# Side-chain replacements in a minibinder against an acetyltransferase

The target was ribosomal protein S18-alanine N-acetyltransferase from Desulfosediminicola.

Target sequence: MNIRNMAPEDCGAISIIEQESPSPWTPAQILAELPLPESIVLVSTDDDGNINGWCCSRYCGPEAELLKIAVAASERRKGVAQKLLRVLIKKLAAVNVSSLFLEVRSKNEPACKFYCSQGFAQVGERAGYYANPRDNALIYRKELLYIDG

Starting binder sequence: SVEELARAEVDDYIAKNVPNASAEVTVVVDGDKASYKLRLTIDGVTVDDTVTLPKPAGATDDEVAREIFINIRNFIERVARGTYNGKRRIRAQ

Folding the sequences together gives this model.
């Protein structure tokens, strides 16, 4: 398993993973992140070089937001999301980000449990943010330490 | 007040970074919670946002307002870049 920066040619494989999401990003949305200077977009590859996960974040000064993280359904429970997040945090710390925010459906208990295990804490709730079905967003924050303290 | 402090940070951010937007922010602080309502207009399209945050014991008004501002900024960035989740607020809505 290897984590690297997204290249434009990865968009097709990422789009396939996104079709498994309740709120898929379009190919245009995925590609639009690549030229942005305050965006970090990573892919995970298996031993054969096939993309099995991706994540996208943006930062502004010392704060960043994890906008998307997704793992192919066939590749879940292999530590892909954890490794994507670990590499992302290292890259964010290198650009002086000290806080990482994310939002997750309040009813997505496995994701909430995963983020808590990764050192995120709930810091808010956004009313009615998600559709199909309607759900609130829980707002999580992780404080980032240089040198993984 | 928390509301005045948050409005000032939001207005400054919009003026510098999103000049085609305007925002109306109201804040209610109730014991150990702060809630805000945001009405954001970008290029004639209006979206609303309502968020409840915990207010830690001993938090200053500046600290609470800063947290509110960070949440509003994150929301504005999603709307401005068309990544508003699950409900791409139709720009023609």
């Amino acid at each position: 398993m290897n984590i690297r920066n997204m290249a434009p040619e990865d968009c097709g494989a990422i789009s396939i993973i996104e079709q498994e999401s309740p709120s898929p990003w379009t190919p245009a949305q995925i590609l639009a992140e690549l030229p942005l200077p305050e965006s970090i977009v990573l892919v995970s590859t298996d031993d054969d070089g096939n993309i099995n996960g991706w994540c996208c974040s943006r930062y502004c000064g010392p704060e960043a937001e994890l906008l998307k993280i997704a793992v192919a359904a066939s590749e879940r429970r292999k530590g892909v999301a954890q490794k994507l997040l670990r590499v992302l945090i290292k890259k964010l710390a290198a650009v002086n980000v000290s806080s990482l925010f994310l939002e997750v459906r309040s009813k997505n208990e496995p994701a909430c449990k995963f983020y808590c295990s990764q050192g995120f804490a709930q810091v808010g709730e956004r009313a009615g943010y998600y559709a199909n079905p309607r759900d609130n967003a829980l707002i999580y924050r992780k404080e980032l330490l240089y040198i993984d303290g | 007040s928390v509301e005045e402090l948050a409005r000032a940070e939001v207005d400054d951010y919009i003026a510098k970074n999103v000049p085609n937007a305007s925002a109306e922010v109201t804040v209610v602080v109730d014991g150990d919670k702060a809630s805000y309502k945001l009405r954001l207009t970008i290029d004639g399209v209006t979206v609303d946002d309502t968020v409840t945050l915990p207010k830690p014991a001993g938090a200053t008004d500046d600290e609470v307002a800063r947290e509110i501002f960070i949440n509003i900024r994150n929301f504005i960035e999603r709307v401005a870049r068309g990544t508003y989740n699950g409900k791409r607020r139709i720009r023609a809505q």

All structures and binding outcomes described here were predicted by computation, and none was measured.

## 1. Arg73Met

What Arg73Met did to predicted binding was weaken it greatly. In the starting design, Arg73 on the binder's second helix lay against the target's Cys60 and formed a salt bridge with its Glu63. Methionine keeps a long, flexible side chain but has no charge, so it cannot form that bridge. The candidate could not be placed on the target with confidence, leaving no new contacts to interpret. The starting design remained the current lead.

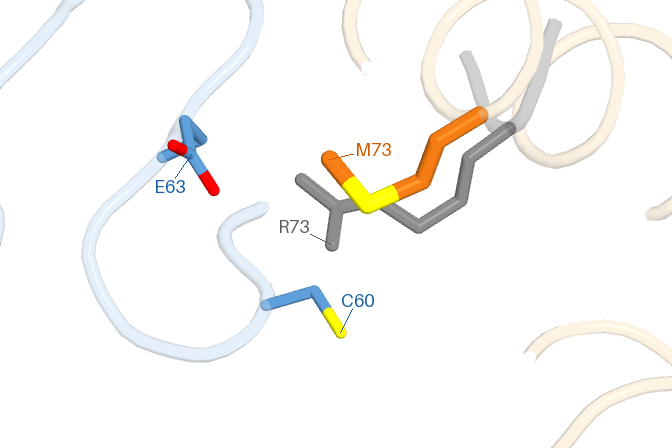
Arg73Met beside target Cys60 and Glu63, with the old side chain in gray, the new one in orange and target residues in blue. In every panel, a dashed line is a polar contact in that particular model; the discussion ignores those that don't recur across predictions.

## 2. Arg66Met

For the binder carrying Arg66Met, predicted association with the target was strongly disfavored relative to the current lead. Arg66, earlier in the same helix, also formed a salt bridge with target Glu63. The methionine found no lasting contact, and the binder settled in a different position. Losing a positive partner for Glu63 was a likely cause, and the replacement was dropped.

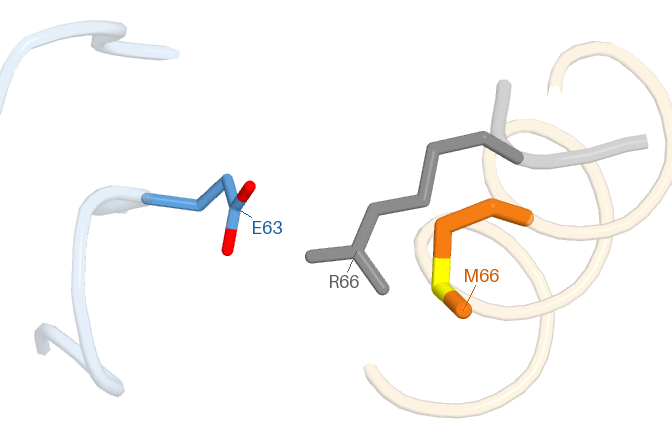
Arg66Met near target Glu63.

## 3. Arg73Glu

With Arg73Glu in place, the binder was expected to bind much worse. The replacement put a negative charge next to target Glu63, turning an attraction into a probable repulsion. The binder moved, and its Arg66 and Ile70 lost hold of Glu63 while its Asn74 left target Glu65. A single charge reversal thus appeared to unsettle several turns of the helix. Arg73 was retained.

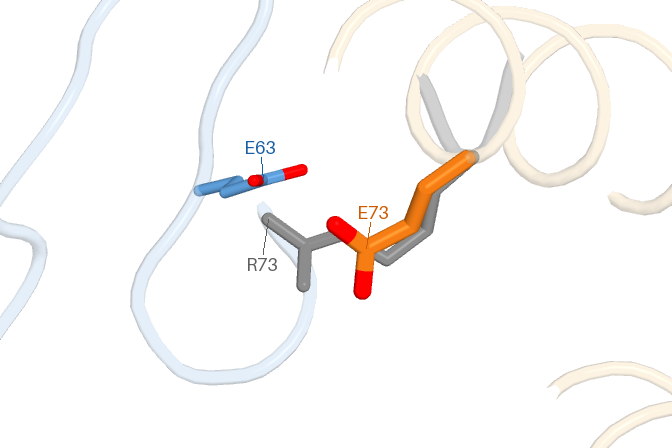
Arg73Glu near target Glu63, with the old binder superimposed on the new pose.

## 4. Arg78Leu

The prediction for Arg78Leu was impaired binding. Arg78, farther along the binder's second helix, formed salt bridges with target Glu65 and Glu103 and a hydrogen bond with target Tyr129, although it also sat near the like charge of target Arg126. Leucine only grazed the target's Glu65 and Leu67. The binder shifted, losing the contacts made by its Arg66 and Asn74. Arginine's polar network was evidently worth more than any relief from repulsion, and the current lead stood.

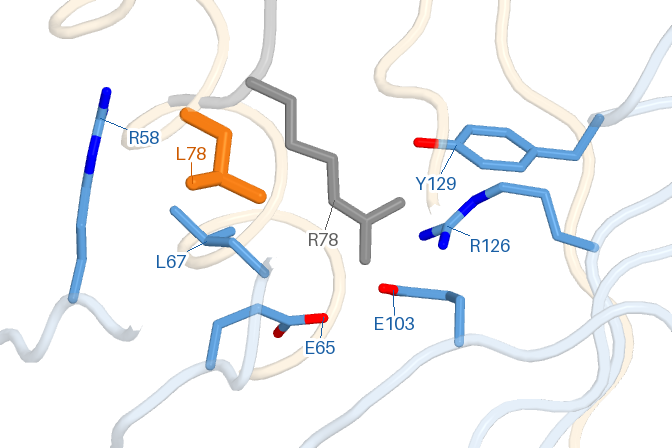
Arg78Leu among target Arg58, Glu65, Leu67, Glu103, Arg126 and Tyr129.

## 5. Glu67Arg

The predicted affinity of the Glu67Arg candidate came out far behind that of the current lead. Glu67, on the binder's second helix, had paired with target Arg141. The new arginine faced that positive charge, rested against target Phe101 and formed its own salt bridge with target Glu63.

Meanwhile the binder moved, its Arg66 and Arg73 lost their bridges to Glu63, and its Ile70 came away from Phe101. The new contacts seemed to displace existing ones, a reminder that a fresh salt bridge need not be a net gain. Glu67 stayed.

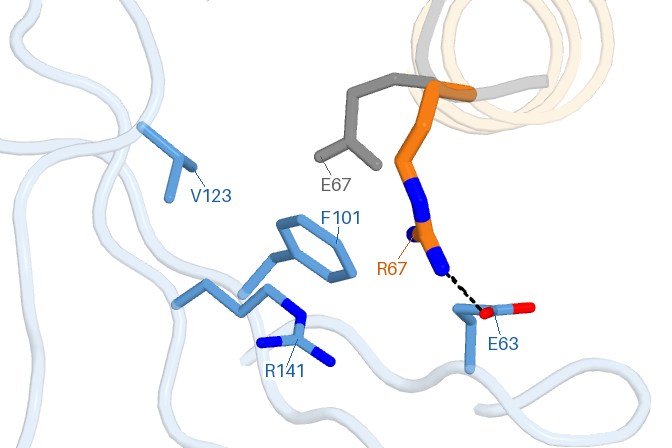
Glu67Arg with target Glu63, Phe101, Val123 and Arg141.

## 6. Arg81Lys

After Arg81Lys, the modelled interface was about as stable as before. Arg81, near the end of the binder's second helix, leaned on target Leu36 and Arg58 despite sharing the latter's charge. Lysine kept the contact with Arg58 but not with Leu36, and the binder's placement changed. Poorer packing may have been offset by less repulsion. With no clear gain, the replacement was not adopted.

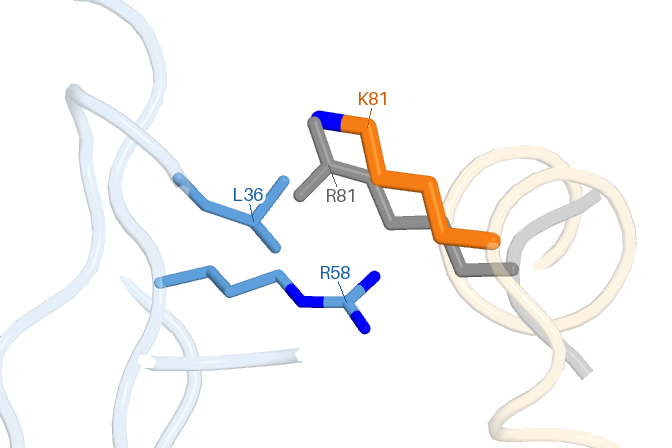
Arg81Lys beside target Leu36 and Arg58.

## 7. Asn74Asp

Asn74Asp sharply weakened predicted binding. Asn74, in the middle of the binder's second helix, rested against target Glu65. Aspartate has nearly the same shape but is negatively charged, so repulsion from this acidic part of the target was a reasonable explanation. It could not be checked against new contacts, because no reliable binding arrangement emerged. The current lead was unchanged.

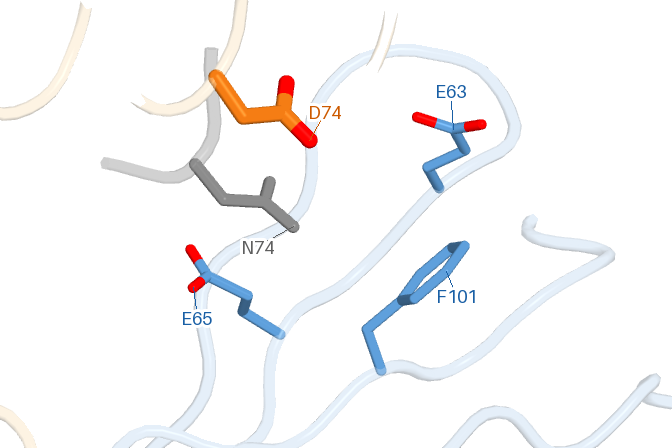
Asn74Asp with target Glu63, Glu65 and Phe101.

## 8. Tyr36His and Arg73Phe

For the binder carrying Tyr36His and Arg73Phe, computed association was heavily disfavored. Tyr36, on the binder's second strand, had only brushed target Arg126, whereas Arg73 had engaged target Cys60 and Glu63. The candidate's position on the target was too uncertain to interpret. The result agreed with the earlier losses of Arg73, but a contribution from the histidine could not be excluded. Neither replacement was kept.

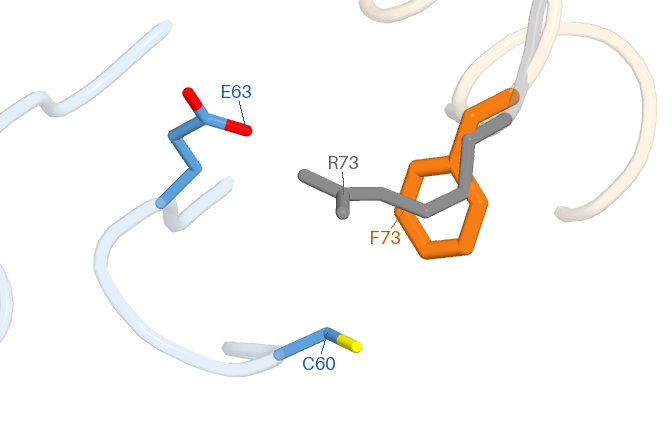
Arg73Phe beside target Cys60 and Glu63.

## 9. Asn74Lys

With Asn74Lys in place, the binder was predicted to bind worse. A positive charge might seem a natural partner for target Glu65, but the lysine formed no salt bridge and lay against target Phe101 instead. The binder also lost the bridge from its Arg66 to target Glu63 and the packing of its Arg78 against target Glu103. Since both charges had now fared poorly, position 74 seemed to prefer a neutral side chain. Asn74 remained.

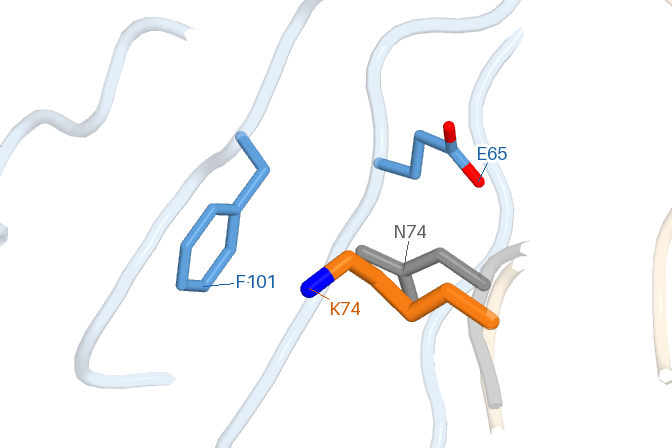
Asn74Lys with target Glu65 and Phe101.

## 10. Ile70Asp and Asn74Phe

The calculation for Ile70Asp with Asn74Phe indicated impaired binding. Ile70, on the binder's second helix, had nestled against target Glu63 and Phe101. The aspartate made no persistent contact, and the new phenylalanine took up those same target residues as the binder shifted.

The binder's Glu77 now approached the like charge of target Glu63, its Arg66 lost the bridge to that residue, and its Arg73 left target Cys60. Its Arg78 traded packing against target Glu103 for packing against Glu65. An acid probably suited this surface poorly, but this candidate alone could not separate the two replacements. The pair was discarded.

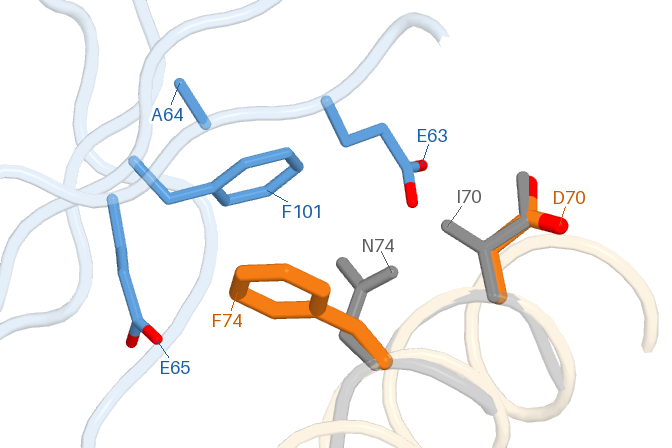
Asn74Phe and Ile70Asp with target Glu63, Ala64, Glu65 and Phe101, with the old binder superimposed on the new pose.

## 11. Leu53Phe and Ile70Thr

The predicted affinity of the candidate with Leu53Phe and Ile70Thr fell well behind the current lead. At position 53, on the binder's third strand, leucine and phenylalanine alike only skimmed target Val123 and Gly124. The smaller, more polar threonine at position 70 did not maintain isoleucine's contacts with target Glu63 and Phe101.

The repositioned binder gained a hydrogen bond from its Gly82 backbone to target Arg58, but its Pro54, Arg66 and Arg73 lost contacts with target Val123, Glu63 and Cys60, respectively. Reduced hydrophobic packing at position 70 could explain this, as could the extra bulk at position 53. Neither replacement was carried forward.

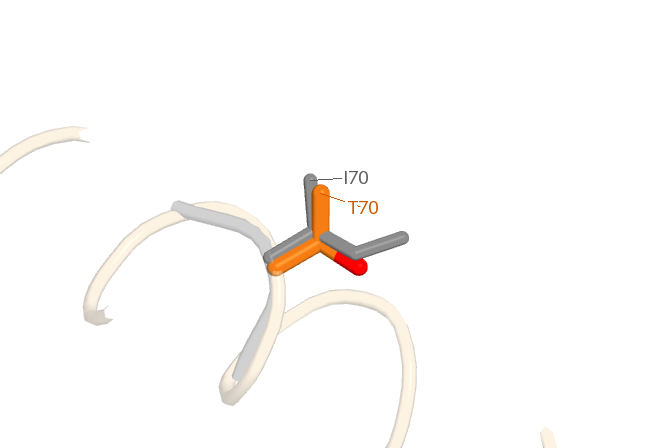
Ile70Thr, with the old binder superimposed on the new pose and no target residue near enough to be drawn.

## 12. Arg66Leu

After Arg66Leu, the modelled interface was much less stable. Like methionine before it, leucine gave up the salt bridge to target Glu63, found no regular partner and left the binder displaced. Two differently shaped nonpolar residues had behaved alike, which suggested that charge was what mattered here. Arg66 was retained.

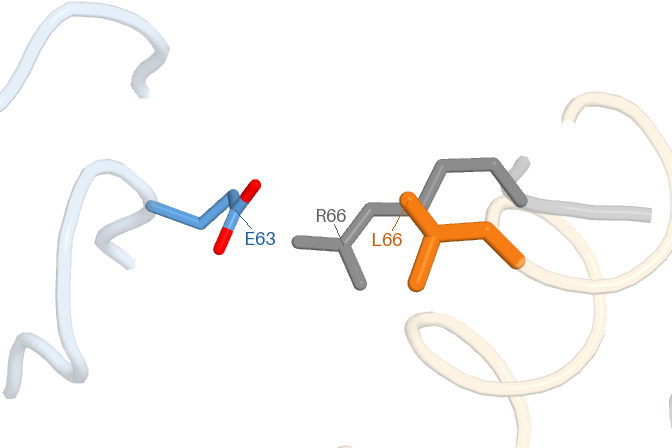
Arg66Leu near target Glu63.

## 13. Asn74Gly and Glu77Tyr

What Asn74Gly and Glu77Tyr together did to predicted binding was reduce it severely. Glycine kept only a faint contact with target Glu65. Glu77, a turn farther along the binder's helix, had hydrogen-bonded through its backbone to target Arg58, whereas tyrosine lay against that residue. The binder moved, bringing its Arg73 into closer packing with target Glu63. Glycine offers little surface and tends to destabilize helices, but the tyrosine may also have contributed. The current lead was kept.

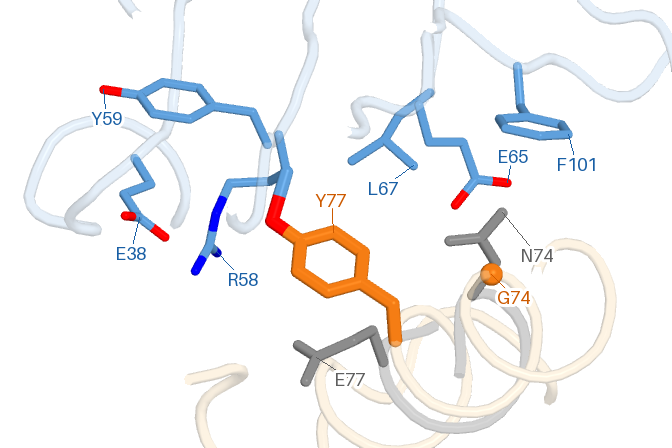
Glu77Tyr and Asn74Gly with target Glu38, Arg58, Tyr59, Glu65, Leu67 and Phe101.

## 14. Asn74Phe

For the binder carrying Asn74Phe alone, predicted association was favored over the current lead. Asparagine had rested on target Glu65, and phenylalanine preserved that contact while also reaching target Ala64 and Phe101. A large, neutral ring apparently filled space that the smaller side chain had left open.

This result also clarified candidate 10, where the setback most likely came from Ile70Asp, alone or through its combination with the ring. The Asn74Phe candidate became the current lead.

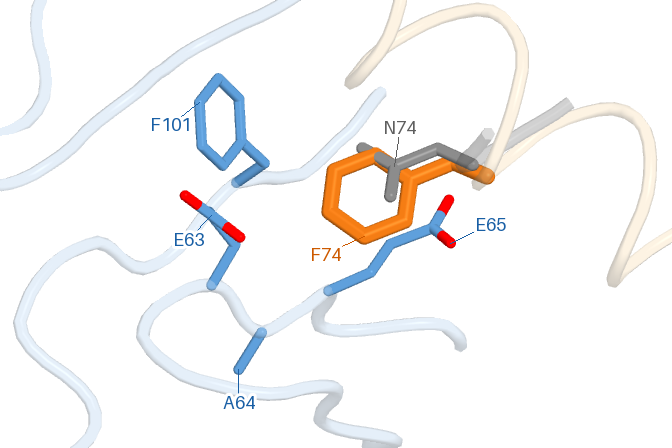
Asn74Phe with target Glu63, Ala64, Glu65 and Phe101.

## 15. Arg73Tyr and Arg78Leu

With Arg73Tyr and Arg78Leu in place, the binder was expected to bind far worse than the current lead. The pair removed the arginines that bridged to target Glu63, Glu65 and Glu103, along with the hydrogen bond to target Tyr129. No trustworthy complex was obtained. Each position had already proved sensitive on its own, and Phe74 evidently could not compensate for changing both. The two arginines stayed.

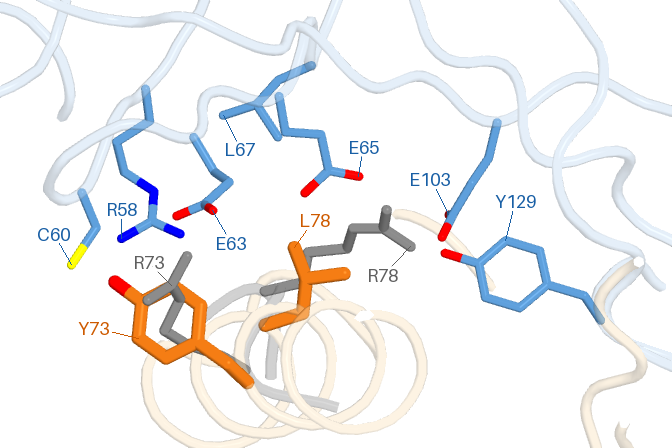
Arg78Leu and Arg73Tyr with target Arg58, Cys60, Glu63, Glu65, Leu67, Glu103 and Tyr129.

## 16. Lys87Asn

The prediction for Lys87Asn was essentially unaltered binding. Position 87 lay in a binder loop beyond the second helix, and neither lysine nor asparagine touched the target consistently. Removing a charge probably mattered little because it had no partner to lose. The replacement was not adopted.

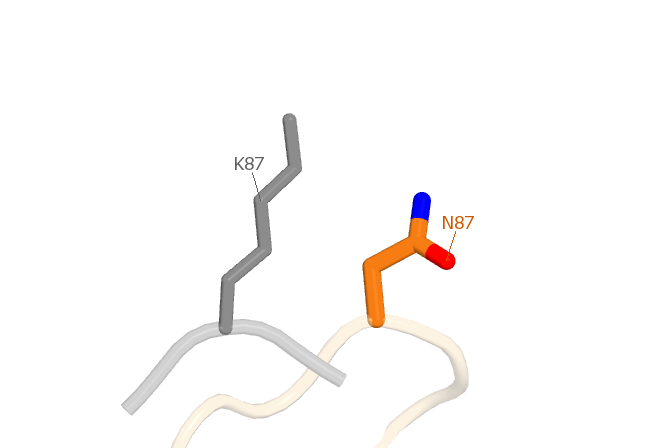
Lys87Asn, with the old binder superimposed on the new pose and no target residue within drawing range.

## 17. Phe74Leu and Asn85Asp

The predicted affinity of the candidate with Phe74Leu and Asn85Asp came out about even with the current lead. Leucine maintained the contacts with target Glu65 and Phe101 but did not reach Ala64. At the end of the binder's helix, Asn85 had only grazed target Gln29, and aspartate made no lasting contact. The binder's Thr83 also left target Trp25.

Unless the replacements offset each other, position 74 seemed to need hydrophobic bulk more than an aromatic ring in particular. The current lead kept Phe74 and Asn85.

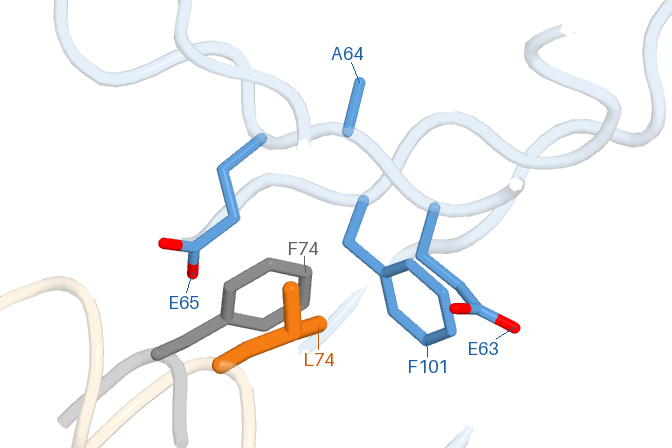
Phe74Leu with target Glu63, Ala64, Glu65 and Phe101.

## 18. Pro54Asn and Tyr84Arg

After Pro54Asn and Tyr84Arg, the modelled interface was more stable. Pro54, on the binder's third strand, had simply rested against target Val123. Asparagine kept that contact, added a backbone-to-backbone hydrogen bond with Val123 and also hydrogen-bonded to the backbone of target Gln122. Proline lacks a backbone NH, so replacing it can let a strand pair farther along its neighbor.

Tyr84, late in the binder's second helix, had lain against target Tyr129, whereas arginine found no regular partner. The binder shifted, its Glu67 gaining contact with target Phe101 and its Thr83 leaving target Trp25. Longer strand pairing was the likelier source of the gain, but neither replacement was tested alone. Both entered the current lead.

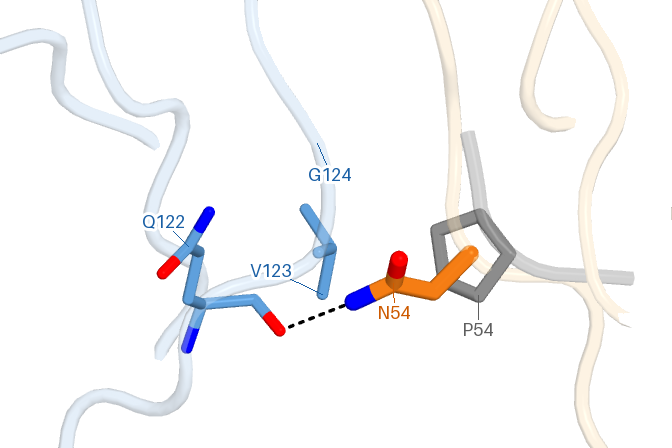
Pro54Asn with target Gln122, Val123 and Gly124.

## The resulting design

Candidate 18 was the best overall, carrying Pro54Asn, Asn74Phe and Tyr84Arg. It was predicted to bind far better than the starting design, and its interface was modelled with confidence.

Final binder sequence: SVEELARAEVDDYIAKNVPNASAEVTVVVDGDKASYKLRLTIDGVTVDDTVTLNKPAGATDDEVAREIFINIRFFIERVARGTRNGKRRIRAQ

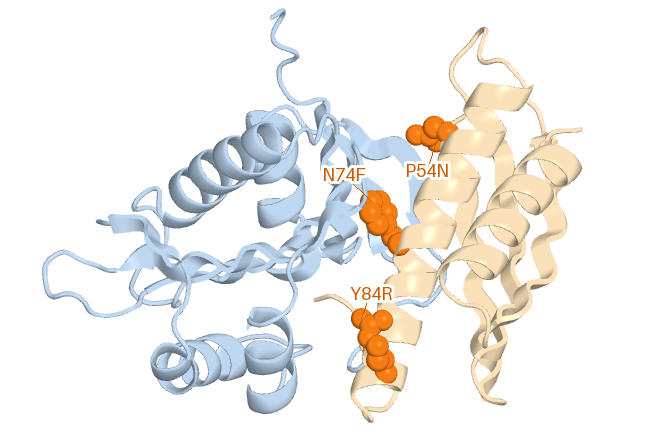
The whole final complex, with the target in pale blue, the binder in pale orange and the side chains that differ from the start as orange spheres.

## What this target wants from a binder

The predictions favored a binder that paired a strand with the target's backbone and laid a helix across its charged sheet. On the strand, binder Thr50, Thr52 and Asn54 made backbone hydrogen bonds with target Ala127, Glu125 and Val123, while binder Asp49 and Val51 engaged target Arg126. Position 54 appeared to suit a hydrogen-bonding residue better than proline, although that inference rested on a paired replacement.

On the helix, the predictions favored arginine at binder position 73 for target Glu63, arginine at 78 for target Glu65 and Glu103, and glutamate at 67 for target Arg141. Arg66 also looked worth keeping: both replacements were costly, even though its salt bridge was not among the final design's contacts. Beside target Phe101, the preference was for hydrophobic side chains, with isoleucine at binder position 70 and phenylalanine, or possibly leucine, at 74. Position 81 accepted either arginine or lysine, and loop position 87 tolerated the loss of its charge.

The predictions argued against removing the arginines at 66, 73 and 78, reversing the charge at 67 or 73, and placing a charge at 74. Less certainly, since these came in pairs, they also disfavored small polar residues at 70 and glycine at 74.